Designing a nanobody against Skp

How do we grip a surface that is both greasy and charged? Our site on Skp, a bacterial chaperone for outer membrane proteins, is mostly helical, and its hydrophobic side chains lie among arginines and glutamates. A binder has to cover the former without leaving the latter short of partners.

Our target is this sequence: MKKTLLLSFLASAVAMASAKAETLPSPIIGVVEQATLDNSAAFKSIIDQIEKKRAEVQKEMTTIENDLKAQDKQLTEEQKKLSEKDFAVKRAAFEKRVHDAQEKIEIRRAQMELAVEEAKKKVYEAFLKVAEEVKKETGATLLMYKETIITADKSVDLTNQVKTKLDQALPTVTVVYKSEAEVKKQLMQQQPQQ

We start from this nanobody: QVQLQESGGGLVQAGGSLRLSCAASGSFIFLNVIGWYRQAPGKQRELLASILMSVIINYADSVKDRFTISRDNAKNTVYLQINSLKPEDTAVYYCNSRLPGSGVSRDDYWGQGTQVTVSS

Predicted complex (target, then binder):
Amino acid sequence: MKKTLLLSFLASAVAMASAKAETLPSPIIGVVEQATLDNSAAFKSIIDQIEKKRAEVQKEMTTIENDLKAQDKQLTEEQKKLSEKDFAVKRAAFEKRVHDAQEKIEIRRAQMELAVEEAKKKVYEAFLKVAEEVKKETGATLLMYKETIITADKSVDLTNQVKTKLDQALPTVTVVYKSEAEVKKQLMQQQPQQ
Amino acid sequence: QVQLQESGGGLVQAGGSLRLSCAASGSFIFLNVIGWYRQAPGKQRELLASILMSVIINYADSVKDRFTISRDNAKNTVYLQINSLKPEDTAVYYCNSRLPGSGVSRDDYWGQGTQVTVSS
């Protein structure tokens, strides 16, 4: 008696919805931790490559530092020996070398940053592919980041499956460093025209 | 992501000295400009000194005879030696990190500050 009334009431509600628009299927939701990206083998390989490159750039910077220190010392000694006019020429040349060093530091800083961002983009693209595969394999129709949800049962948590497939599909990513010219061009494209 | 932590502040008598430290971390922090600023009560924050690498150094005129900035690249730590302290030097001292400049600033990061109090 109560079940028959509920079926009649539900049938009327479904019929009204069906008369106006298609009924969407009930969602089958899986969840994945967003931290999967940072914990991936590919992301760890990015970190390892960055540390090696950092050491190389630090050595280059030390060479620039020593050169500027030597030139500054020479300029200080020449100030005692040169006319005000001749010293001003030498000081202007040194200031240009300092400016050129600052520009190289800016290029190296951008070069490293752009390389990391491109490498992270590859990890994210692989993550999206793997997430789609896991969604299809499990019969889920929707995946959400676990971080956007208060709680979810372990039975709908697909984090380990996605991480395992991501590590299999992309165990490493090569961090590619663009040339100074390419980096300078890219920086000009990102800046407002003035 | 850049993180900065100041230390070395405290109470000191006029004529004394302190060494402030800025421990810096983050991707590529060794390529950033590190600056020391201070803000006294009721005043605007002012730049005192900045350093790029260990050798490209600038000082505000008001402090260049008493303050010395230096950098230990191995520790990613920038120091400010502050000597011949005056009651007017009482302030919160901040370190700051910014990208080396062609004139376009992309990010500024600030530490929490360290209090320096100079008694007469």
């Amino acid at each position: 008696m109560k079940k028959t009334l509920l079926l009649s009431f539900l049938a009327s509600a479904v019929a009204m919805a069906s008369a106006k628009a298609e009924t969407l299927p009930s969602p089958i939701i899986g969840v994945v931790e967003q931290a999967t990206l940072d914990n991936s083998a590919a992301f760890k390989s990015i970190i390892d490559q960055i540390e090696k490159k950092r050491a190389e750039v630090q050595k280059e910077m030390t060479t620039i530092e020593n050169d500027l220190k030597a030139q500054d010392k020479q300029l200080t000694e020449e100030q005692k020996k040169l006319s005000e006019k001749d010293f001003a020429v030498k000081r202007a040349a040194f200031e240009k070398r300092v400016h050129d060093a600052q520009e190289k530091i800016e290029i190296r800083r951008a070069q490293m940053e752009l390389a990391v961002e491109e490498a992270k983009k590859k990890v994210y693209e692989a993550f999206l592919k793997v997430a789609e595969e896991v969604k299809k394999e499990t019969g889920a129709t929707l995946l959400m980041y676990k971080e956007t949800i208060i709680t979810a049962d372990k039975s709908v948590d697909l984090t380990n499956q996605v991480k395992t497939k991501l590590d299999q599909a992309l165990p490493t990513v090569t961090v590619v460093y663009k040339s100074e010219a390419e980096v300078k061009k890219q920086l000009m494209q990102q800046q407002p025209q003035q | 992501q850049v993180q900065l932590q100041e230390s070395g502040g405290g109470l000191v008598q006029a004529g004394g000295s302190l060494r402030l430290s800025c421990a810096a971390s983050g991707s590529f922090i060794f390529l950033n400009v590190i600056g020391w600023y201070r803000q006294a009560p009721g005043k605007q924050r002012e730049l005192l000194a900045s350093i790029l690498m260990s050798v490209i150094i600038n000082y505000a005129d008001s402090v260049k005879d008493r303050f010395t900035i230096s950098r230990d690249n191995a520790k990613n730590t920038v120091y400010l030696q502050i000597n011949s302290l005056k009651p007017e030097d009482t302030a919160v001292y901040y370190c700051n990190s910014r990208l080396p400049g062609s004139g376009v600033s992309r990010d500024d990061y600030w530490g929490q500050g360290t209090q320096v109090t100079v008694s007469s």

Every structure and binding effect here is computed, and none is measured. Residues are numbered sequentially along each chain, with no antibody scheme. All mutations are in the nanobody, and I label target residues as Skp's. Each mutant is compared with the parent sequence, meaning the best design up to that point.

Mutant 1. The L31I+S54R variant is predicted to bind Skp far worse. In the parent, L31 of CDR1 nestles among Skp's V57, M61, I105, R108 and R109, while S54 of CDR2 hydrogen-bonds to Skp's E65. The mutant has no reliable docked position, so we cannot tell whether isoleucine's branching or arginine's bulk is responsible.

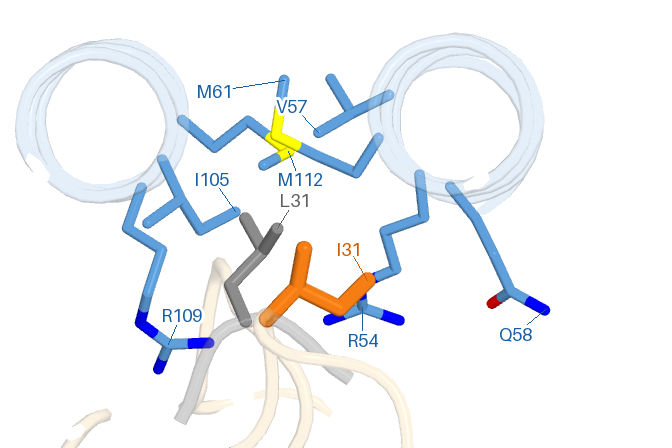
L31I near Skp's V57, M61 and I105, with the old side chain gray, the new one orange and target residues blue. These views use one predicted model apiece and draw its polar contacts as dashes; only those that persist from model to model count as bonds in the text.

Mutant 2. If we introduce L52W+S54E, we expect much looser binding. L52 in CDR2 normally rests against Skp's I105, and the mutant cannot be placed with confidence. Tryptophan may be too large, and glutamate may be repelled by Skp's E65.

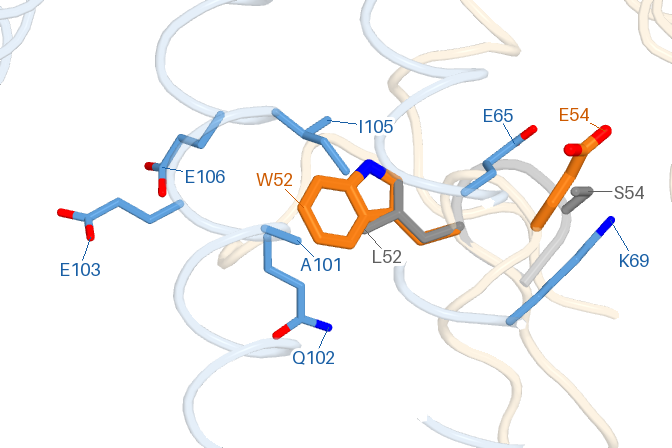
L52W+S54E beside Skp's E65, Q102 and I105.

Mutant 3. With S54G+P100V, predicted affinity falls sharply. Glycine removes the hydroxyl facing Skp's E65, and valine replaces a CDR3 proline lying against Skp's I105 and E106. No dependable complex emerges. Both changes could make their loops more flexible, which may raise the cost of binding.

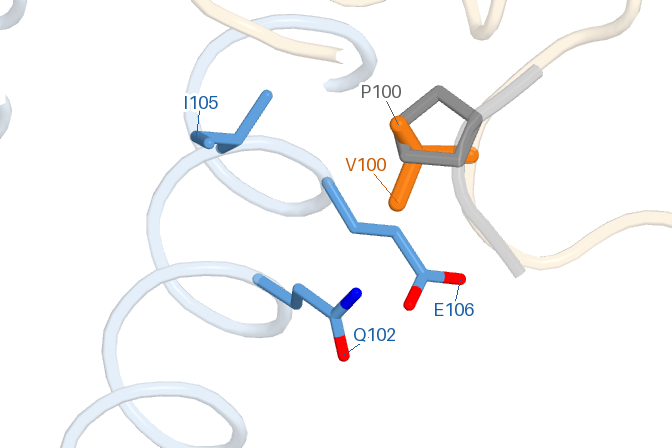
P100V with Skp's Q102, I105 and E106.

Mutant 4. The P100H+S102Y variant is predicted to bind worse. In CDR3, histidine gives up proline's contact with Skp's I105 and only grazes Skp's E106 and E113. Tyrosine, like the serine before it, hardly engages. L52 gains Skp's Q102, but F28 loses Skp's R109, so the larger rings seem to buy little.

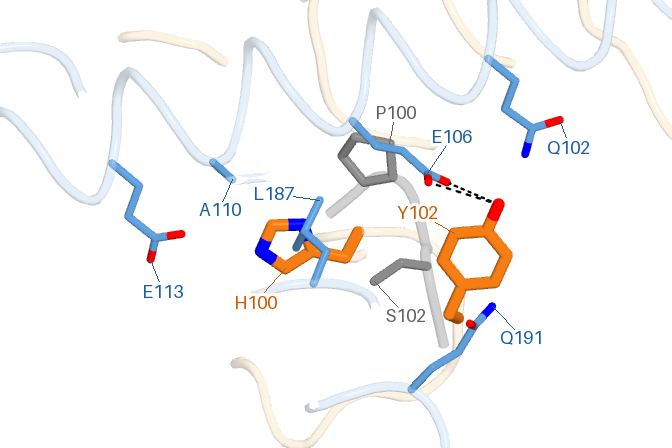
P100H+S102Y near Skp's E106, E113 and Q191.

Mutant 5. If we introduce L31Q+R106K, the prediction is much looser binding, with no trustworthy geometry. The nanobody's R106, in CDR3, has no stable contact to lose. That makes the polar amide at 31 the likelier problem, since leucine there covers Skp's V57, M61 and I105.

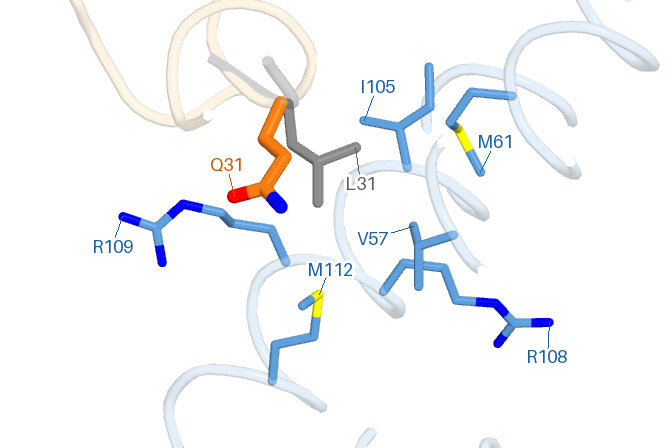
L31Q among Skp's V57, M61, I105 and R109.

Mutant 6. S27I+F28Q greatly weakens predicted affinity. In the parent's CDR1, S27 only brushes Skp's R54, whereas F28 lies across Skp's I50, R109, M112 and V116. The mutant's placement is uncertain, but losing that broad hydrophobic ring is a plausible cause.

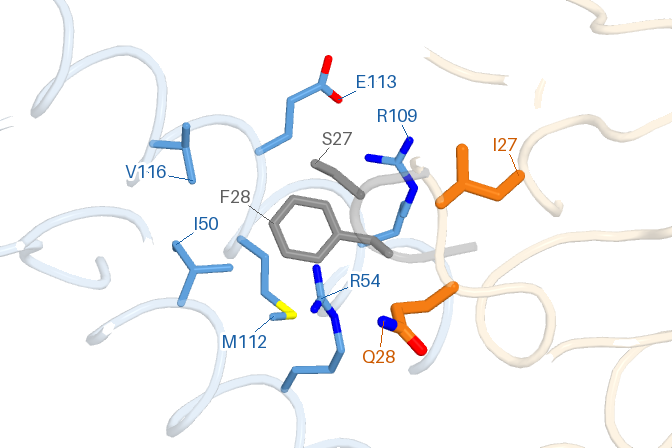
S27I+F28Q with Skp's I50, R54, M112 and V116.

Mutant 7. The S27D+S54T variant is predicted to bind better. Aspartate turns a glancing contact with Skp's R54 into a salt bridge. Threonine keeps serine's side-chain and backbone hydrogen bonding to Skp's E65 and, with its extra methyl, also presses against that residue. Either could help, and both pass into the new parent sequence.

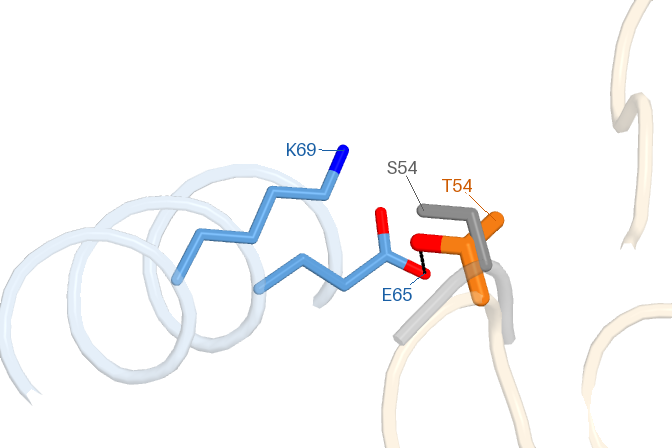
S54T beside Skp's E65 and K69.

Mutant 8. If we introduce L31Y+D107G, we expect far looser binding. Tyrosine hydrogen-bonds to Skp's Q58 and retains Skp's M61 and I105, but drops leucine's other contacts. The nanobody shifts, and F30 leaves Skp's R54 and V57. Glycine removes a CDR3 negative charge near Skp's E113, yet any relief seems outweighed, perhaps because tyrosine fits poorly.

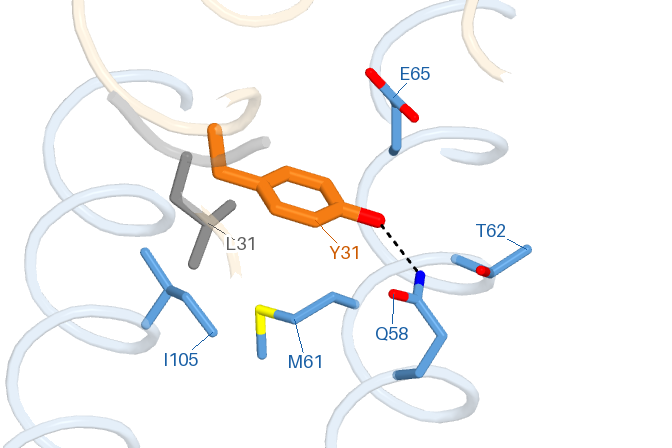
L31Y near Skp's Q58, M61 and I105.

Mutant 9. For D27S+L52Y, modelled affinity drops steeply, and no convincing complex forms. Serine gives up the salt bridge to Skp's R54, although the starting design docks with serine there. Suspicion therefore falls more on tyrosine, another large ring where leucine meets Skp's I105.

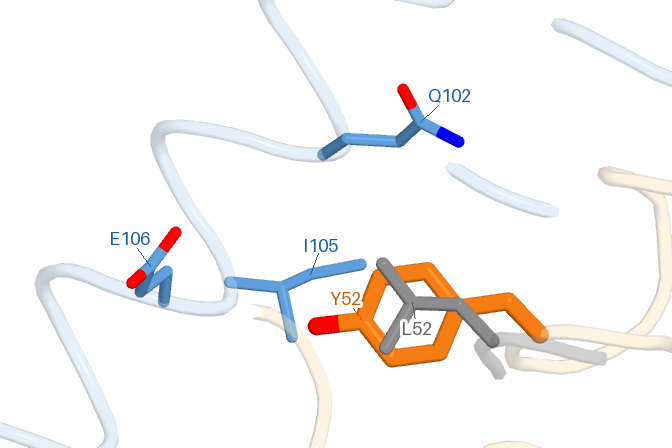
L52Y with Skp's Q102, I105 and E106.

Mutant 10. The I34M+L99Y variant is expected to bind better. In CDR3, leucine simply leans on Skp's R109, while tyrosine lies against and hydrogen-bonds to both Skp's R109 and E113. A ring with a polar tip seems well suited to this charged pair. D107 also no longer sits close to Skp's E113. Position 34 in CDR1 makes no lasting contact before or after, so its share is unknown. We carry both mutations forward.

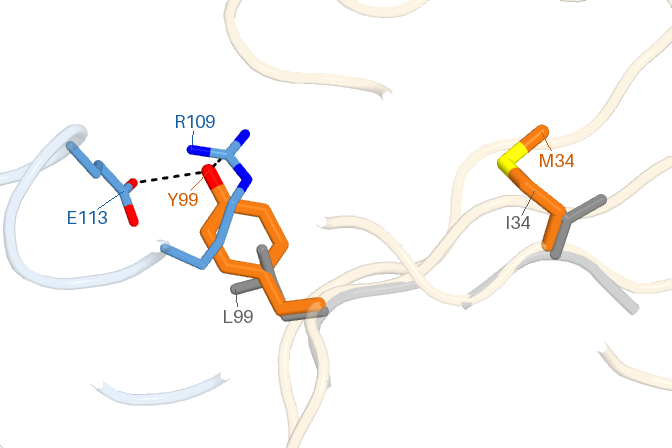
I34M+L99Y with Skp's R109 and E113.

Mutant 11. If we introduce Y99S+G103F, predicted binding becomes much looser. Phenylalanine, replacing a CDR3 glycine that scarcely reaches Skp, finds Skp's A110, L114, Q186 and L187. But serine loses tyrosine's hold on Skp's R109 and E113, and P100 slips off Skp's I105. The new hydrophobic contact apparently cannot compensate.

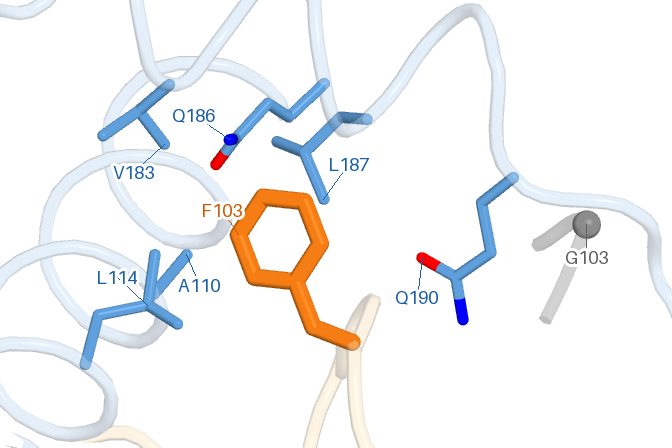
G103F near Skp's A110, L114, Q186 and L187.

Mutant 12. F30Y+L31I severely weakens predicted affinity. In the parent's CDR1, F30 covers Skp's R54, V57, Q58 and M61, right beside L31. The mutant has no reliable pose to inspect. A buried hydroxyl could be costly, though L31I also appears in mutant 1 and may be enough by itself.

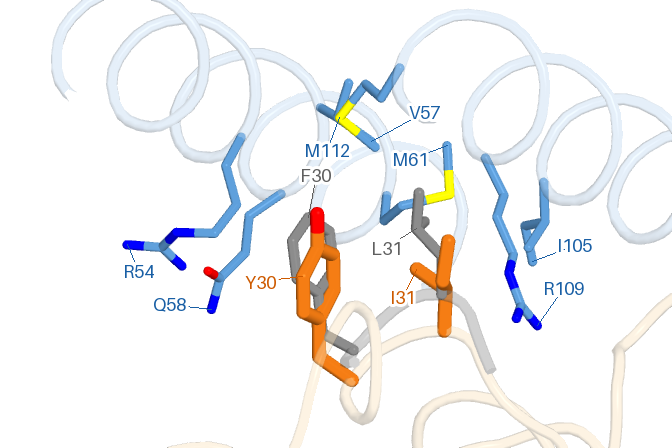
F30Y+L31I with Skp's R54, V57, Q58 and M61.

Mutant 13. The N32D+G103H variant is predicted to bind better. In CDR1, aspartate converts a hydrogen bond with Skp's R109 into a salt bridge. Histidine hydrogen-bonds to Skp's E106, through backbone as well as side chain, and rests on Skp's L187 and M188. Meanwhile F28 trades Skp's I50 and R54 for Skp's E113 and V116. We cannot divide the credit, and both mutations join the parent sequence.

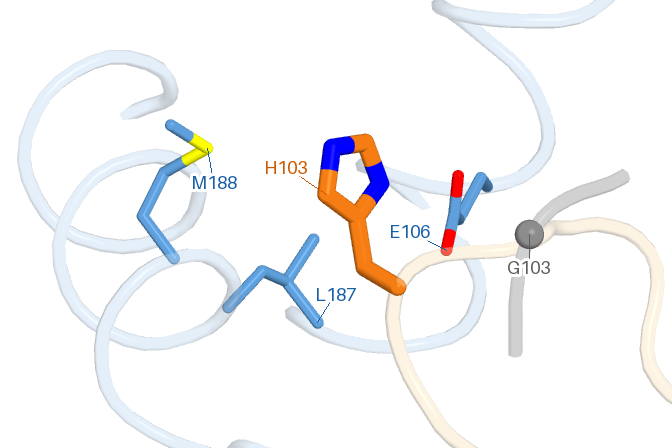
G103H with Skp's E106, L187 and M188.

Mutant 14. If we introduce H103W+S105V, we expect looser binding. Tryptophan spreads over Skp's E103, E106, I107, K184 and L187, and valine gives a previously idle CDR3 position contact with Skp's P192. S102 gains a backbone hydrogen bond to Skp's E106, but that glutamate loses its bonds to the side chain at 103 and to Y99. Those polar partners may matter more than added surface.

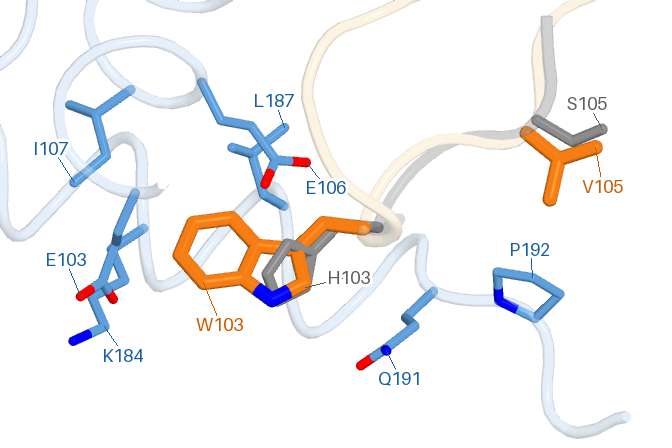
H103W+S105V near Skp's E106, K184, L187 and P192.

Mutant 15. F28N+G101N markedly weakens predicted affinity. Phenylalanine's contacts with Skp's R109, M112, E113 and V116 give way to hydrogen bonds with Skp's R54 and Q58. Position 101 in CDR3 stays marginal with either residue. The nanobody shifts and F30 loses Skp's R54 and V57, which suggests that the ring at 28 helps seat CDR1.

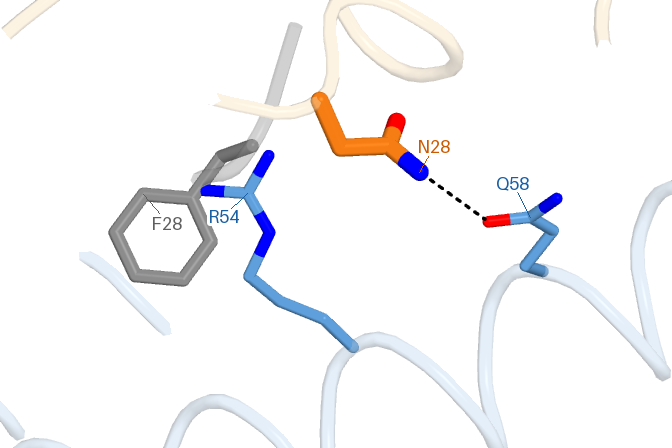
F28N beside Skp's R54 and Q58.

Our best design is therefore mutant 13, which carries S27D+N32D+I34M+S54T+L99Y+G103H. It has a confidently modelled interface and is predicted to bind far better than the starting nanobody.

Here is its sequence: QVQLQESGGGLVQAGGSLRLSCAASGDFIFLDVMGWYRQAPGKQRELLASILMTVIINYADSVKDRFTISRDNAKNTVYLQINSLKPEDTAVYYCNSRYPGSHVSRDDYWGQGTQVTVSS

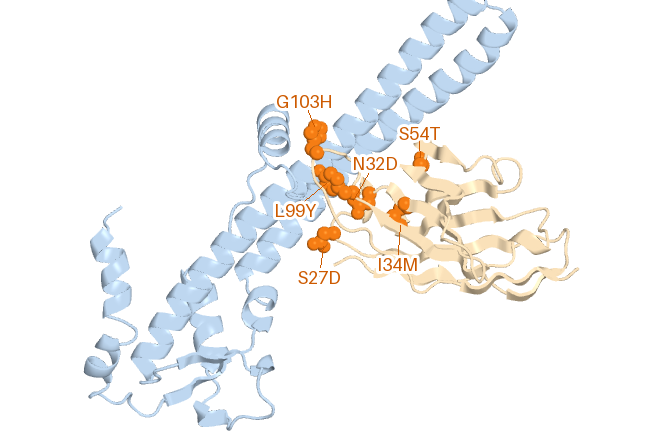
The whole final complex, with Skp pale blue, the nanobody pale orange and side chains that differ from the start as orange spheres.

So what does Skp want? Remembering that every mutation comes paired with another, the predictions favor a hydrophobic center. The nanobody's F28, F30 and L31 cover Skp's V57, M61, I105, M112 and V116, supported by M53, V55 and I56 in CDR2. Keep the rings at 28 and 30, leucine at 31 and 52, and proline at 100.

Around that center, they favor partners matched to Skp's charges. Aspartate at 32 pairs with Skp's R109. Aspartate at 27 sits by Skp's R54, although the final model shows a backbone hydrogen bond there in place of the earlier salt bridge. Position 54 suits a small hydroxyl-bearing residue facing Skp's E65. Positions 99 and 103 suit polar rings, tyrosine and histidine, which both end up hydrogen-bonding to Skp's E106.

The predictions argue against polar amides at 28 or 31, large aromatics at 31 or 52, and charge or glycine at 54. They also discourage giving up an established hydrogen bond merely to cover more surface.